# Side-chain choices in a minibinder for a DUF3768 protein

This site on a DUF3768 domain-containing protein from Cyanophyceae posed a mixed chemical problem. Its strands offered backbone groups that need precisely aligned hydrogen-bond partners, while its helices and loops placed greasy side chains among polar ones. A 65-residue minibinder had to suit both.

Target sequence: MTNQTEKNSTAQICALNDKFRQTFDAKLGKVVITQVVGCLNTNQLQKLLQAVKQFSDFNENNDPWKEHDMGKIELFDEKFFFKIDYFDRQKYQQGIGSEEPYNVDKTFRVMTIMLASEY

Starting binder: SIPLEEKDGLMDFYNALAYEKATPNYTPEEIDAILESKADGVKADVFKDDKYINLTALFQKVDAL

Backbone model:
């Protein structure tokens, strides 16, 4: 029962992370970039954001927890990283993590896009 | 490594999106005036954090046009 409940929660977390990454839906959270990523020109930034939305290269080596919460993208001879963090929706400005990442009403997501060297 | 540029690149990104969104409803001159009038507010809301730039805030500014 506990293992099945954990598998169900993981699948829900994964689906929410995929939806948030693919849509940037403001109801689920916010998307931020680092200052260095902010220096990309319009064409580069559009291509990077599209690559984040289309990212599907998850496997046992890079996604062992099966949540789809982070990934690495290679563009422009650089390596970029995206990572989704889960905060308590009411307390996220205090940096308080969510106890229920599968629960949209209690969780505020923050996806950060950065150079891999910045992680 | 990516060359560090002035942050005008992100305002160019916002302006490109804003032009696309506004074009069905406004002339180019009207769009230029709108973008000029909103630039400081966009910078304030998008660049609040020293470390991170809020893309969600940027997209919400575009959607509100």
């Amino acid at each position: 029962m506990t293992n099945q409940t954990e598998k169900n929660s993981t699948a829900q977390i994964c689906a929410l992370n995929d939806k948030f990454r693919q849509t940037f839906d403001a109801k689920l959270g916010k998307v931020v970039i680092t200052q260095v990523v902010g220096c990309l020109n319009t064409n580069q930034l559009q291509k990077l954001l599209q690559a984040v939305k289309q990212f599907s290269d998850f496997n046992e080596n890079n996604d062992p927890w099966k949540e789809h919460d982070m990934g690495k993208i290679e563009l422009f001879d650089e390596k970029f990283f995206f990572k989704i963090d889960y905060f308590d929706r009411q307390k996220y400005q205090q940096g308080i993590g969510s106890e229920e990442p599968y629960n949209v009403d209690k969780t505020f997501r923050v996806m950060t896009i950065m150079l891999a060297s910045e992680y | 490594s990516i060359p560090l540029e002035e942050k005008d690149g992100l305002m160019d990104f916002y302006n490109a999106l804003a032009y696309e969104k506004a074009t069905p409803n406004y002339t180019p001159e009207e769009i230029d005036a709108i973008l000029e009038s909103k630039a400081d507010g966009v910078k304030a809301d998008v660049f609040k954090d020293d470390k991170y730039i809020n893309l969600t805030a940027l997209f919400q500014k575009v959607d509100a046009l």

The binder's first helix lay against target Thr42, Leu45 and Gln46, and its residues 53 to 56 made backbone hydrogen bonds with target Val31 and Ile33. All structures and binding effects here were computed and would need experimental confirmation.

## Isoleucine 2 to tyrosine, lysine 7 to glutamine

Tyrosine replaced binder Ile2, which touched target Leu40, Glu78, Phe80 and Leu115, and glutamine replaced Lys7, which hydrogen-bonded to target Gln35. Adding the pair was predicted to tighten binding, and this mutant became the running best. Neither new residue held a steady target contact, so the contacts did not explain the gain.

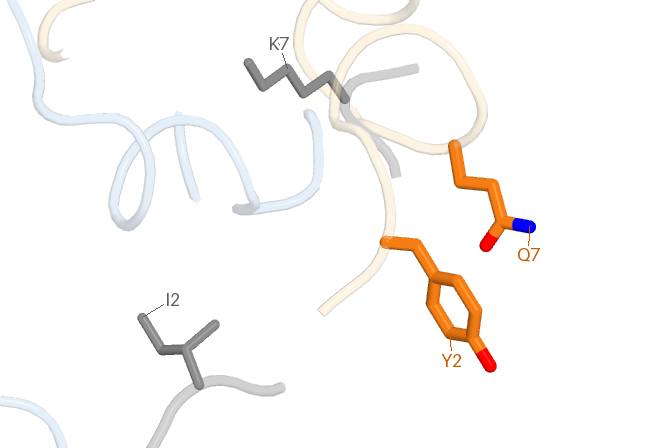
Isoleucine 2 to tyrosine and lysine 7 to glutamine, with the old binder overlaid on the new pose, old side chains gray, new ones orange, and target residues (blue elsewhere) too distant to draw. Throughout, dashed lines are the polar contacts of just the one model drawn; a bond that most other predictions lack is treated as absent in the text.

## Leucine 10 to isoleucine, threonine 23 to serine

Binder Leu10, which grazed target Gly38 and Leu45, became isoleucine, while Thr23, without a steady contact, became serine. This mutant was a stronger predicted hit than the running best, and both replacements were kept. Ile10 settled against target Gly38, perhaps fitting the space that glycine leaves, although its effect was not separated from that of Ser23.

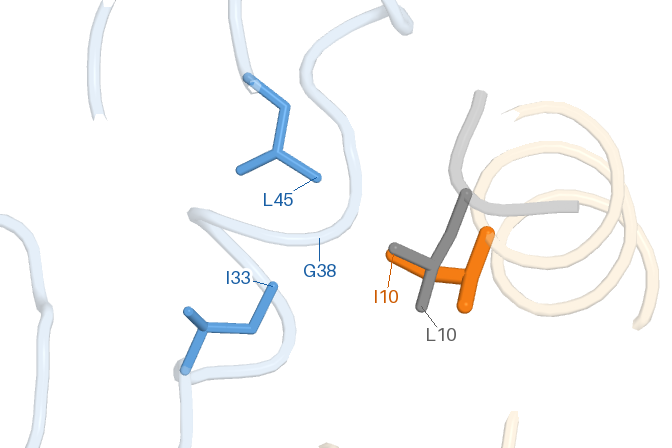
Leucine 10 to isoleucine, with target Ile33, Gly38 and Leu45.

## Phenylalanine 13 to serine

Serine replaced binder Phe13, whose ring covered target Leu45, Gln46 and Leu49. The replacement was computed to be highly unfavorable for binding and was dropped. The mutant could not be placed reliably, probably because a small polar side chain left the two leucines uncovered.

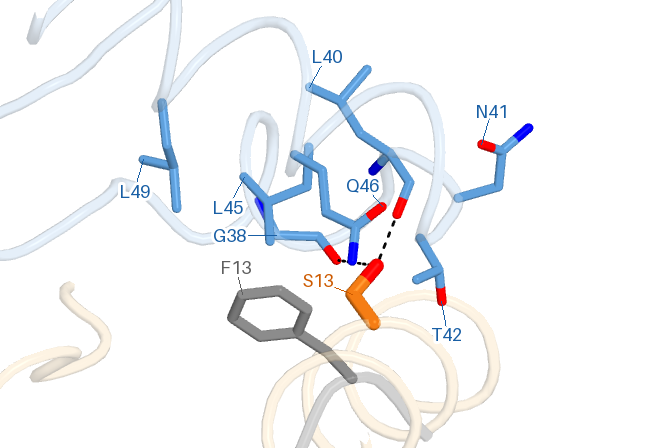
Phenylalanine 13 to serine, with target Thr42, Leu45, Gln46 and Leu49.

## Tyrosine 52 to methionine, leucine 55 to valine

Binder Tyr52, lying across target Val32, Thr34 and Thr112, became methionine. Binder Leu55, nestled against target Val31, Ile33 and Leu49, became valine. Together they were expected to make binding far weaker, and neither was kept. No dependable arrangement emerged, and the lost ring, the shorter aliphatic chain or both could have been responsible.

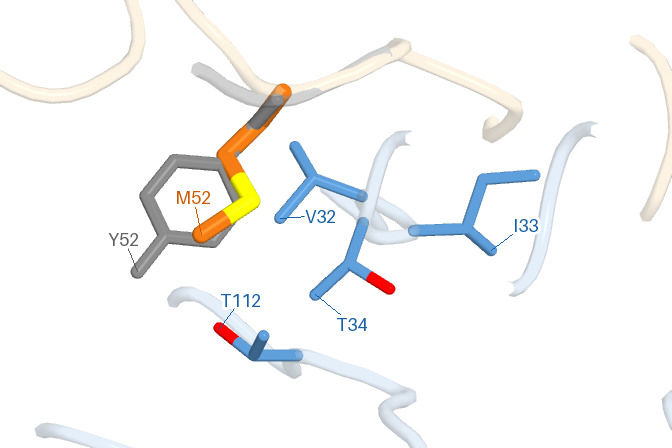
Tyrosine 52 to methionine, with target Val32, Thr34 and Thr112.

## Aspartate 50 to glutamine, leucine 55 to tyrosine

Glutamine replaced binder Asp50, which had a backbone hydrogen bond to target Gln35, and tyrosine replaced Leu55 beside target Val31, Ile33 and Leu49. The mutant was a far weaker predicted hit and was set aside. Its placement was uncertain. A bulky phenol may have crowded that aliphatic patch, but neither replacement was tested alone.

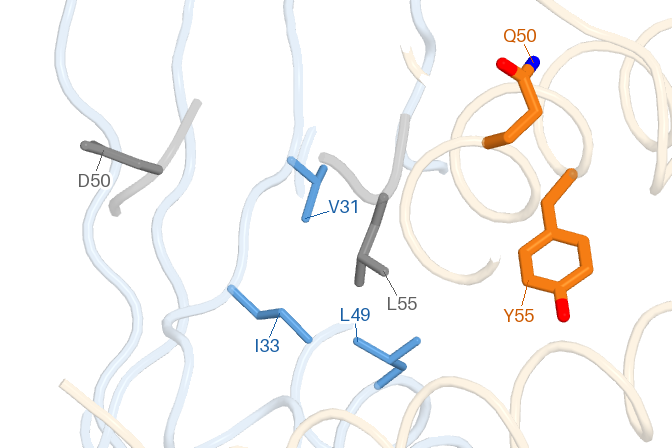
Leucine 55 to tyrosine and aspartate 50 to glutamine, overlaid on the earlier pose, with target Val31, Ile33 and Leu49.

## Glutamate 6 to threonine, asparagine 54 to arginine

Binder Glu6, resting on target Cys39, became threonine, and Asn54, which brushed target Lys30, Val31 and Val32, became arginine. The pair was modelled as very unfavorable for binding and was discarded. No trustworthy complex resulted. Repulsion between the arginine and target Lys30 was one possible cause, though the threonine could also have contributed.

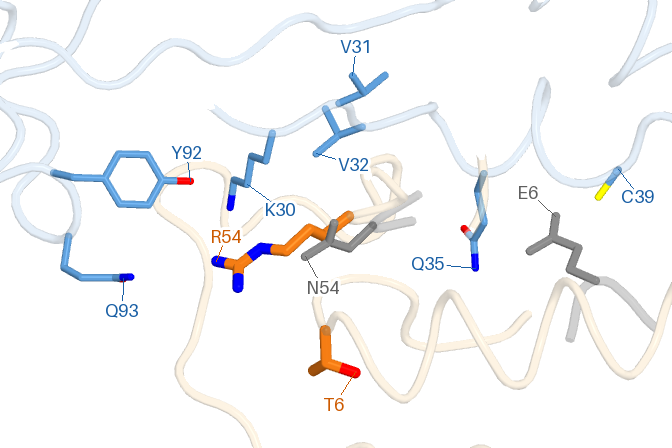
Asparagine 54 to arginine and glutamate 6 to threonine, with target Lys30, Val31, Val32 and Cys39.

## Aspartate 50 to leucine

Leucine replaced binder Asp50, the loop residue with a backbone hydrogen bond to target Gln35. This was predicted to weaken binding greatly, so the running best stood. The mutant had no well-defined position. Since leucine offers the same backbone groups, that contact hardly explained the loss; aspartate may instead have helped shape the loop.

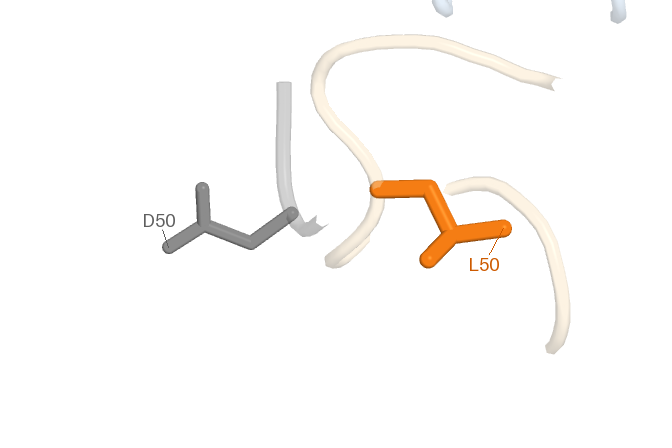
Aspartate 50 to leucine, with no target residue near enough to draw.

## Aspartate 50 to tyrosine, threonine 56 to phenylalanine

Binder Asp50, linked to target Gln35, became tyrosine. Binder Thr56, which touched target Ala26 and Lys30 and hydrogen-bonded to the Val31 backbone, became phenylalanine. The mutant was a much weaker computed hit and was not kept. It could not be positioned with confidence, and either new ring might have disturbed the strand-pairing segment.

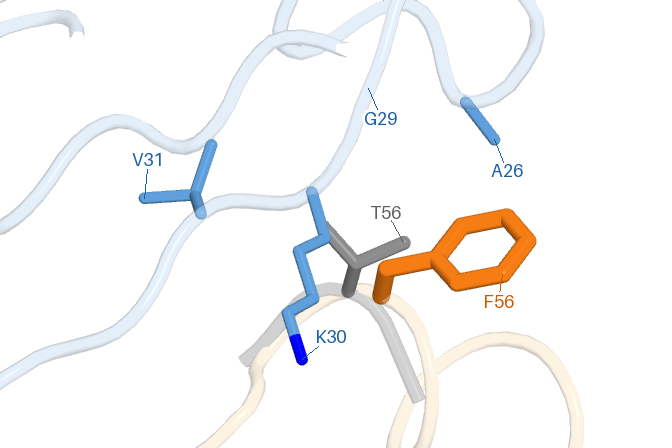
Threonine 56 to phenylalanine, with target Ala26, Gly29, Lys30 and Val31.

## Phenylalanine 13 to tyrosine, tyrosine 52 to phenylalanine

Binder Phe13, over target Leu45, Gln46 and Leu49, became tyrosine, while Tyr52, over target Val32, Thr34 and Thr112, became phenylalanine. The exchange was neutral for predicted binding and was not adopted. Both rings retained their partners, and Tyr13 also met target Thr42, with a backbone hydrogen bond. The rings probably mattered more than the hydroxyls.

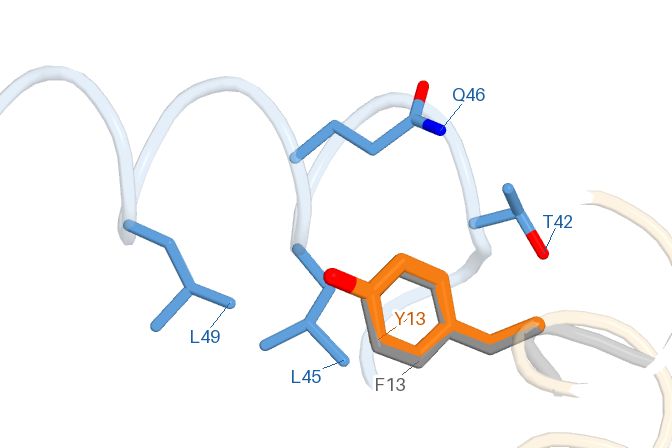
Phenylalanine 13 to tyrosine, with target Thr42, Leu45, Gln46 and Leu49.

## Threonine 56 to phenylalanine

Phenylalanine alone replaced binder Thr56, the neighbor of target Ala26, Lys30 and Val31. It was expected to make binding much weaker and was dropped. The ring reached additional target residues, including Phe20 and Phe24, but both the backbone and side-chain hydrogen bonds to Val31 vanished. Broader contact apparently could not repay the loss of that pairing.

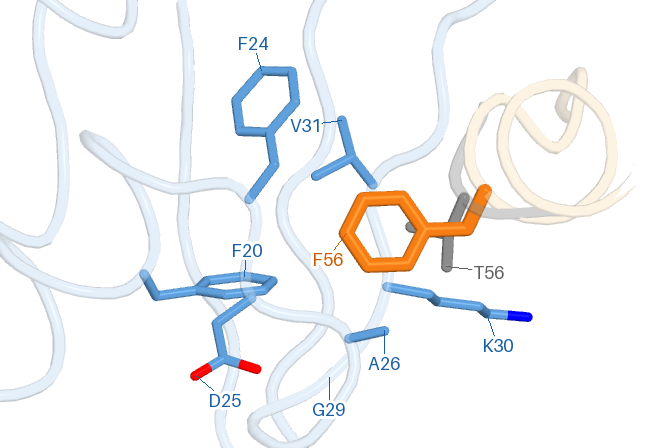
Threonine 56 to phenylalanine, with target Phe20, Phe24, Ala26 and Val31.

## Leucine 55 to valine

Valine alone replaced binder Leu55 against target Val31, Ile33 and Leu49. The mutant was a far weaker predicted hit, and leucine stayed. Val55 preserved the backbone hydrogen bond to target Val31 but no longer reached Leu49. The binder shifted, and its Phe59 met that leucine instead. Leucine's extra length seemed necessary to seat this segment.

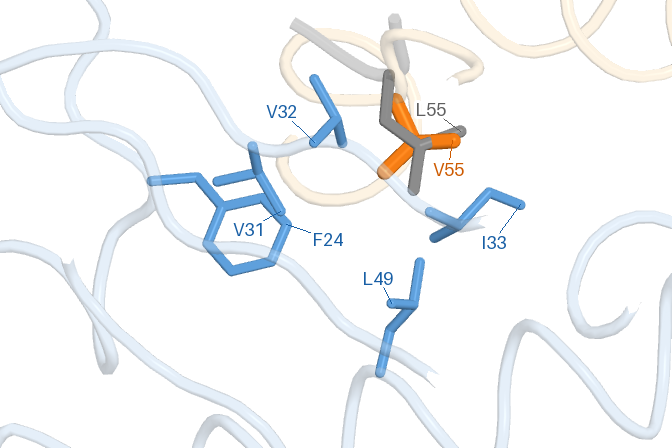
Leucine 55 to valine, with target Val31, Ile33 and Leu49.

## Tyrosine 2 to leucine

Leucine replaced binder Tyr2, which by then rested against target Gln35. The replacement was computed to be neutral for binding and was not kept. Leu2 touched the same glutamine, suggesting that this contact did not require a ring.

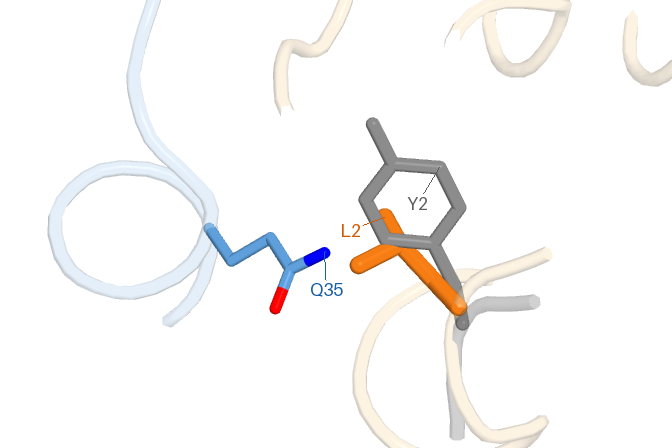
Tyrosine 2 to leucine, with target Gln35.

## Tyrosine 52 to methionine, threonine 56 to tryptophan

Methionine replaced binder Tyr52 beside target Val32, Thr34 and Thr112, and tryptophan replaced Thr56 beside target Ala26, Lys30 and Val31. Adding both was predicted to weaken binding sharply, and they were discarded. No reliable complex emerged. Tryptophan plausibly disrupted the hydrogen bonds as phenylalanine had, while methionine's share remained unknown.

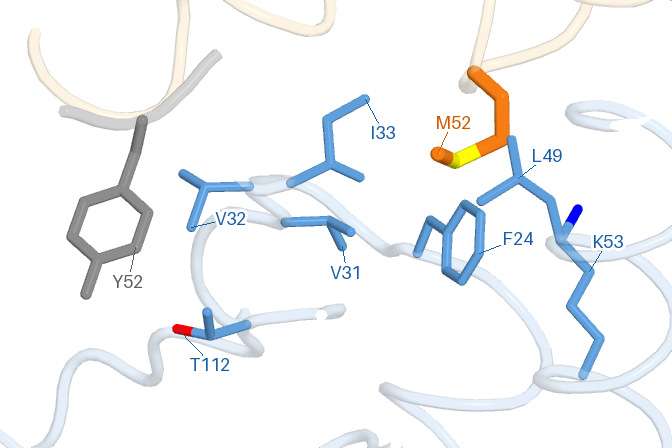
Tyrosine 52 to methionine, overlaid on the earlier pose, with target Val32, Ile33 and Thr112.

## Tyrosine 2 to leucine, glutamate 6 to asparagine

Binder Tyr2, against target Gln35, became leucine, and Glu6, against target Cys39, became asparagine. The mutant was predicted to be a comparable hit to the running best, which stood. Leu2 had no lasting contact, and Asn6 only skimmed target Gln35, Gly38 and Cys39. The negative charge at position 6 therefore appeared dispensable.

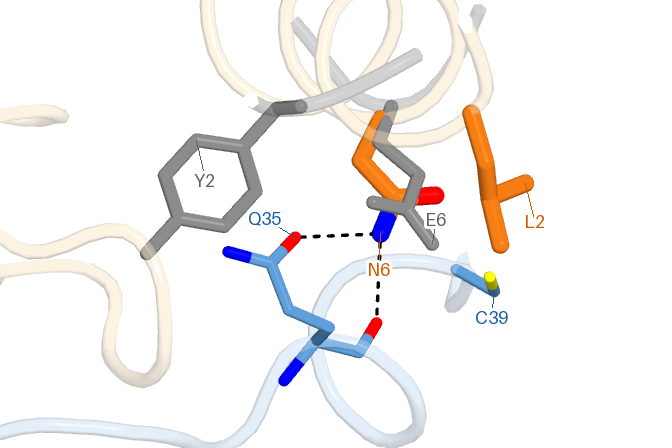
Glutamate 6 to asparagine and tyrosine 2 to leucine, with target Gln35 and Cys39.

## Glutamate 6 to isoleucine

Isoleucine replaced binder Glu6 next to target Cys39. The replacement was favorable for predicted binding and entered the running best. Ile6 covered target Gln35, Gly38 and Cys39, and binder Pro3 also reached Gln35, although binder Asp50 lost its hydrogen bond there. A branched hydrocarbon probably suited this uncharged helical surface better than a carboxylate, which is costly to strip of water.

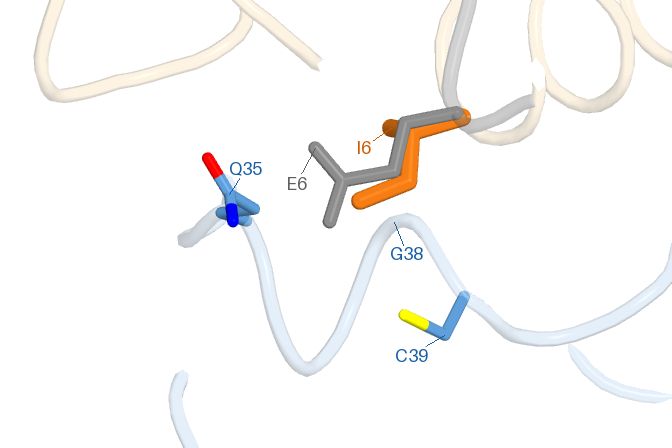
Glutamate 6 to isoleucine, with target Gln35, Gly38 and Cys39.

## Phenylalanine 59 to leucine

Leucine replaced binder Phe59, which leaned on target Phe24. It was expected to leave binding about the same and was not adopted. Leu59 kept that contact, while binder Leu55 traded target Ile33 for Phe24. Hydrophobic contact seemed sufficient here without a second ring.

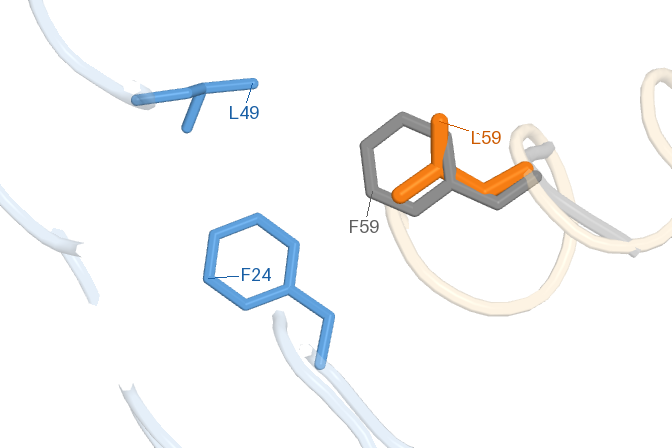
Phenylalanine 59 to leucine, with target Phe24 and Leu49.

## Glycine 9 to threonine

Threonine replaced binder Gly9, which lay just within reach of target Thr42. The mutant was a comparable predicted hit, so glycine stayed. Thr9 brushed the target from Gly38 to Thr42, presumably too lightly to add useful burial.

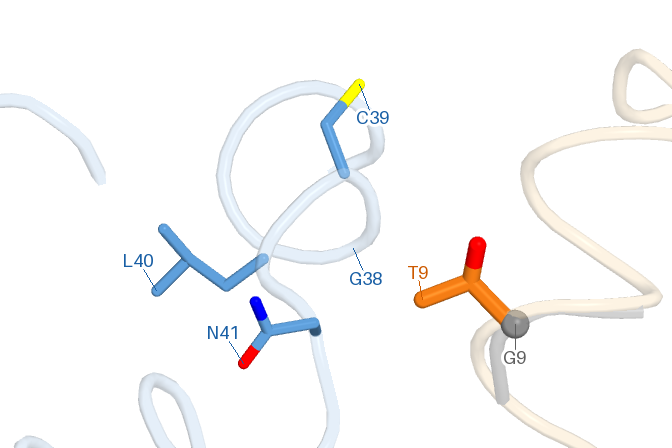
Glycine 9 to threonine, with target Gly38, Cys39, Leu40 and Asn41.

## The best design and what the target favored

The overall best carried Tyr2, Ile6, Gln7, Ile10 and Ser23. It ranked far above the start in predicted binding, with a confidently modelled interface.

Final binder: SYPLEIQDGIMDFYNALAYEKASPNYTPEEIDAILESKADGVKADVFKDDKYINLTALFQKVDAL

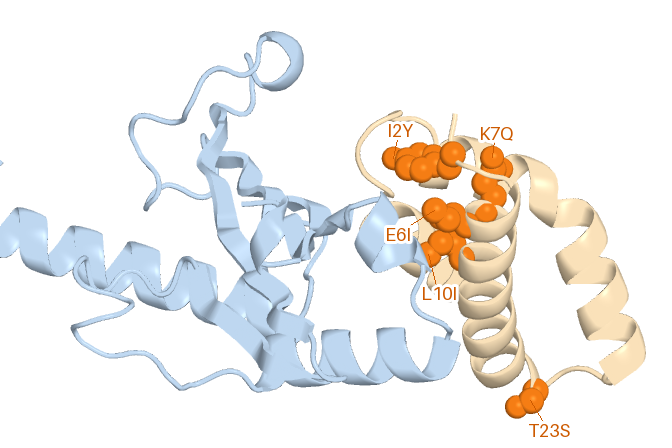
The whole final complex, with the target pale blue, the binder pale orange and side chains that differ from the start as orange spheres.

Along the target's helices, the predictions favored nonpolar cover: an aromatic ring at binder position 13 over target Leu45 and Leu49, and isoleucine at position 6 over target Gly38 and Cys39. Binder positions 2, 9 and 59 were more tolerant.

At the target's strand, they favored intact backbone pairing of binder Ile53, Leu55 and Thr56 with target Ile33 and Val31. Position 55 called for leucine's reach and position 56 for threonine's small, hydrogen-bonding side chain. Either tyrosine or phenylalanine appeared to serve at 52. Binder Asp50 and Asn54 were best left alone, although the evidence for 52 and 54 came only from paired replacements.

The changes to avoid, on these predictions, were a small polar residue at binder position 13, leucine at 50, a shorter chain at 55, and a large ring at 56 that gained surface contact at the expense of hydrogen bonds.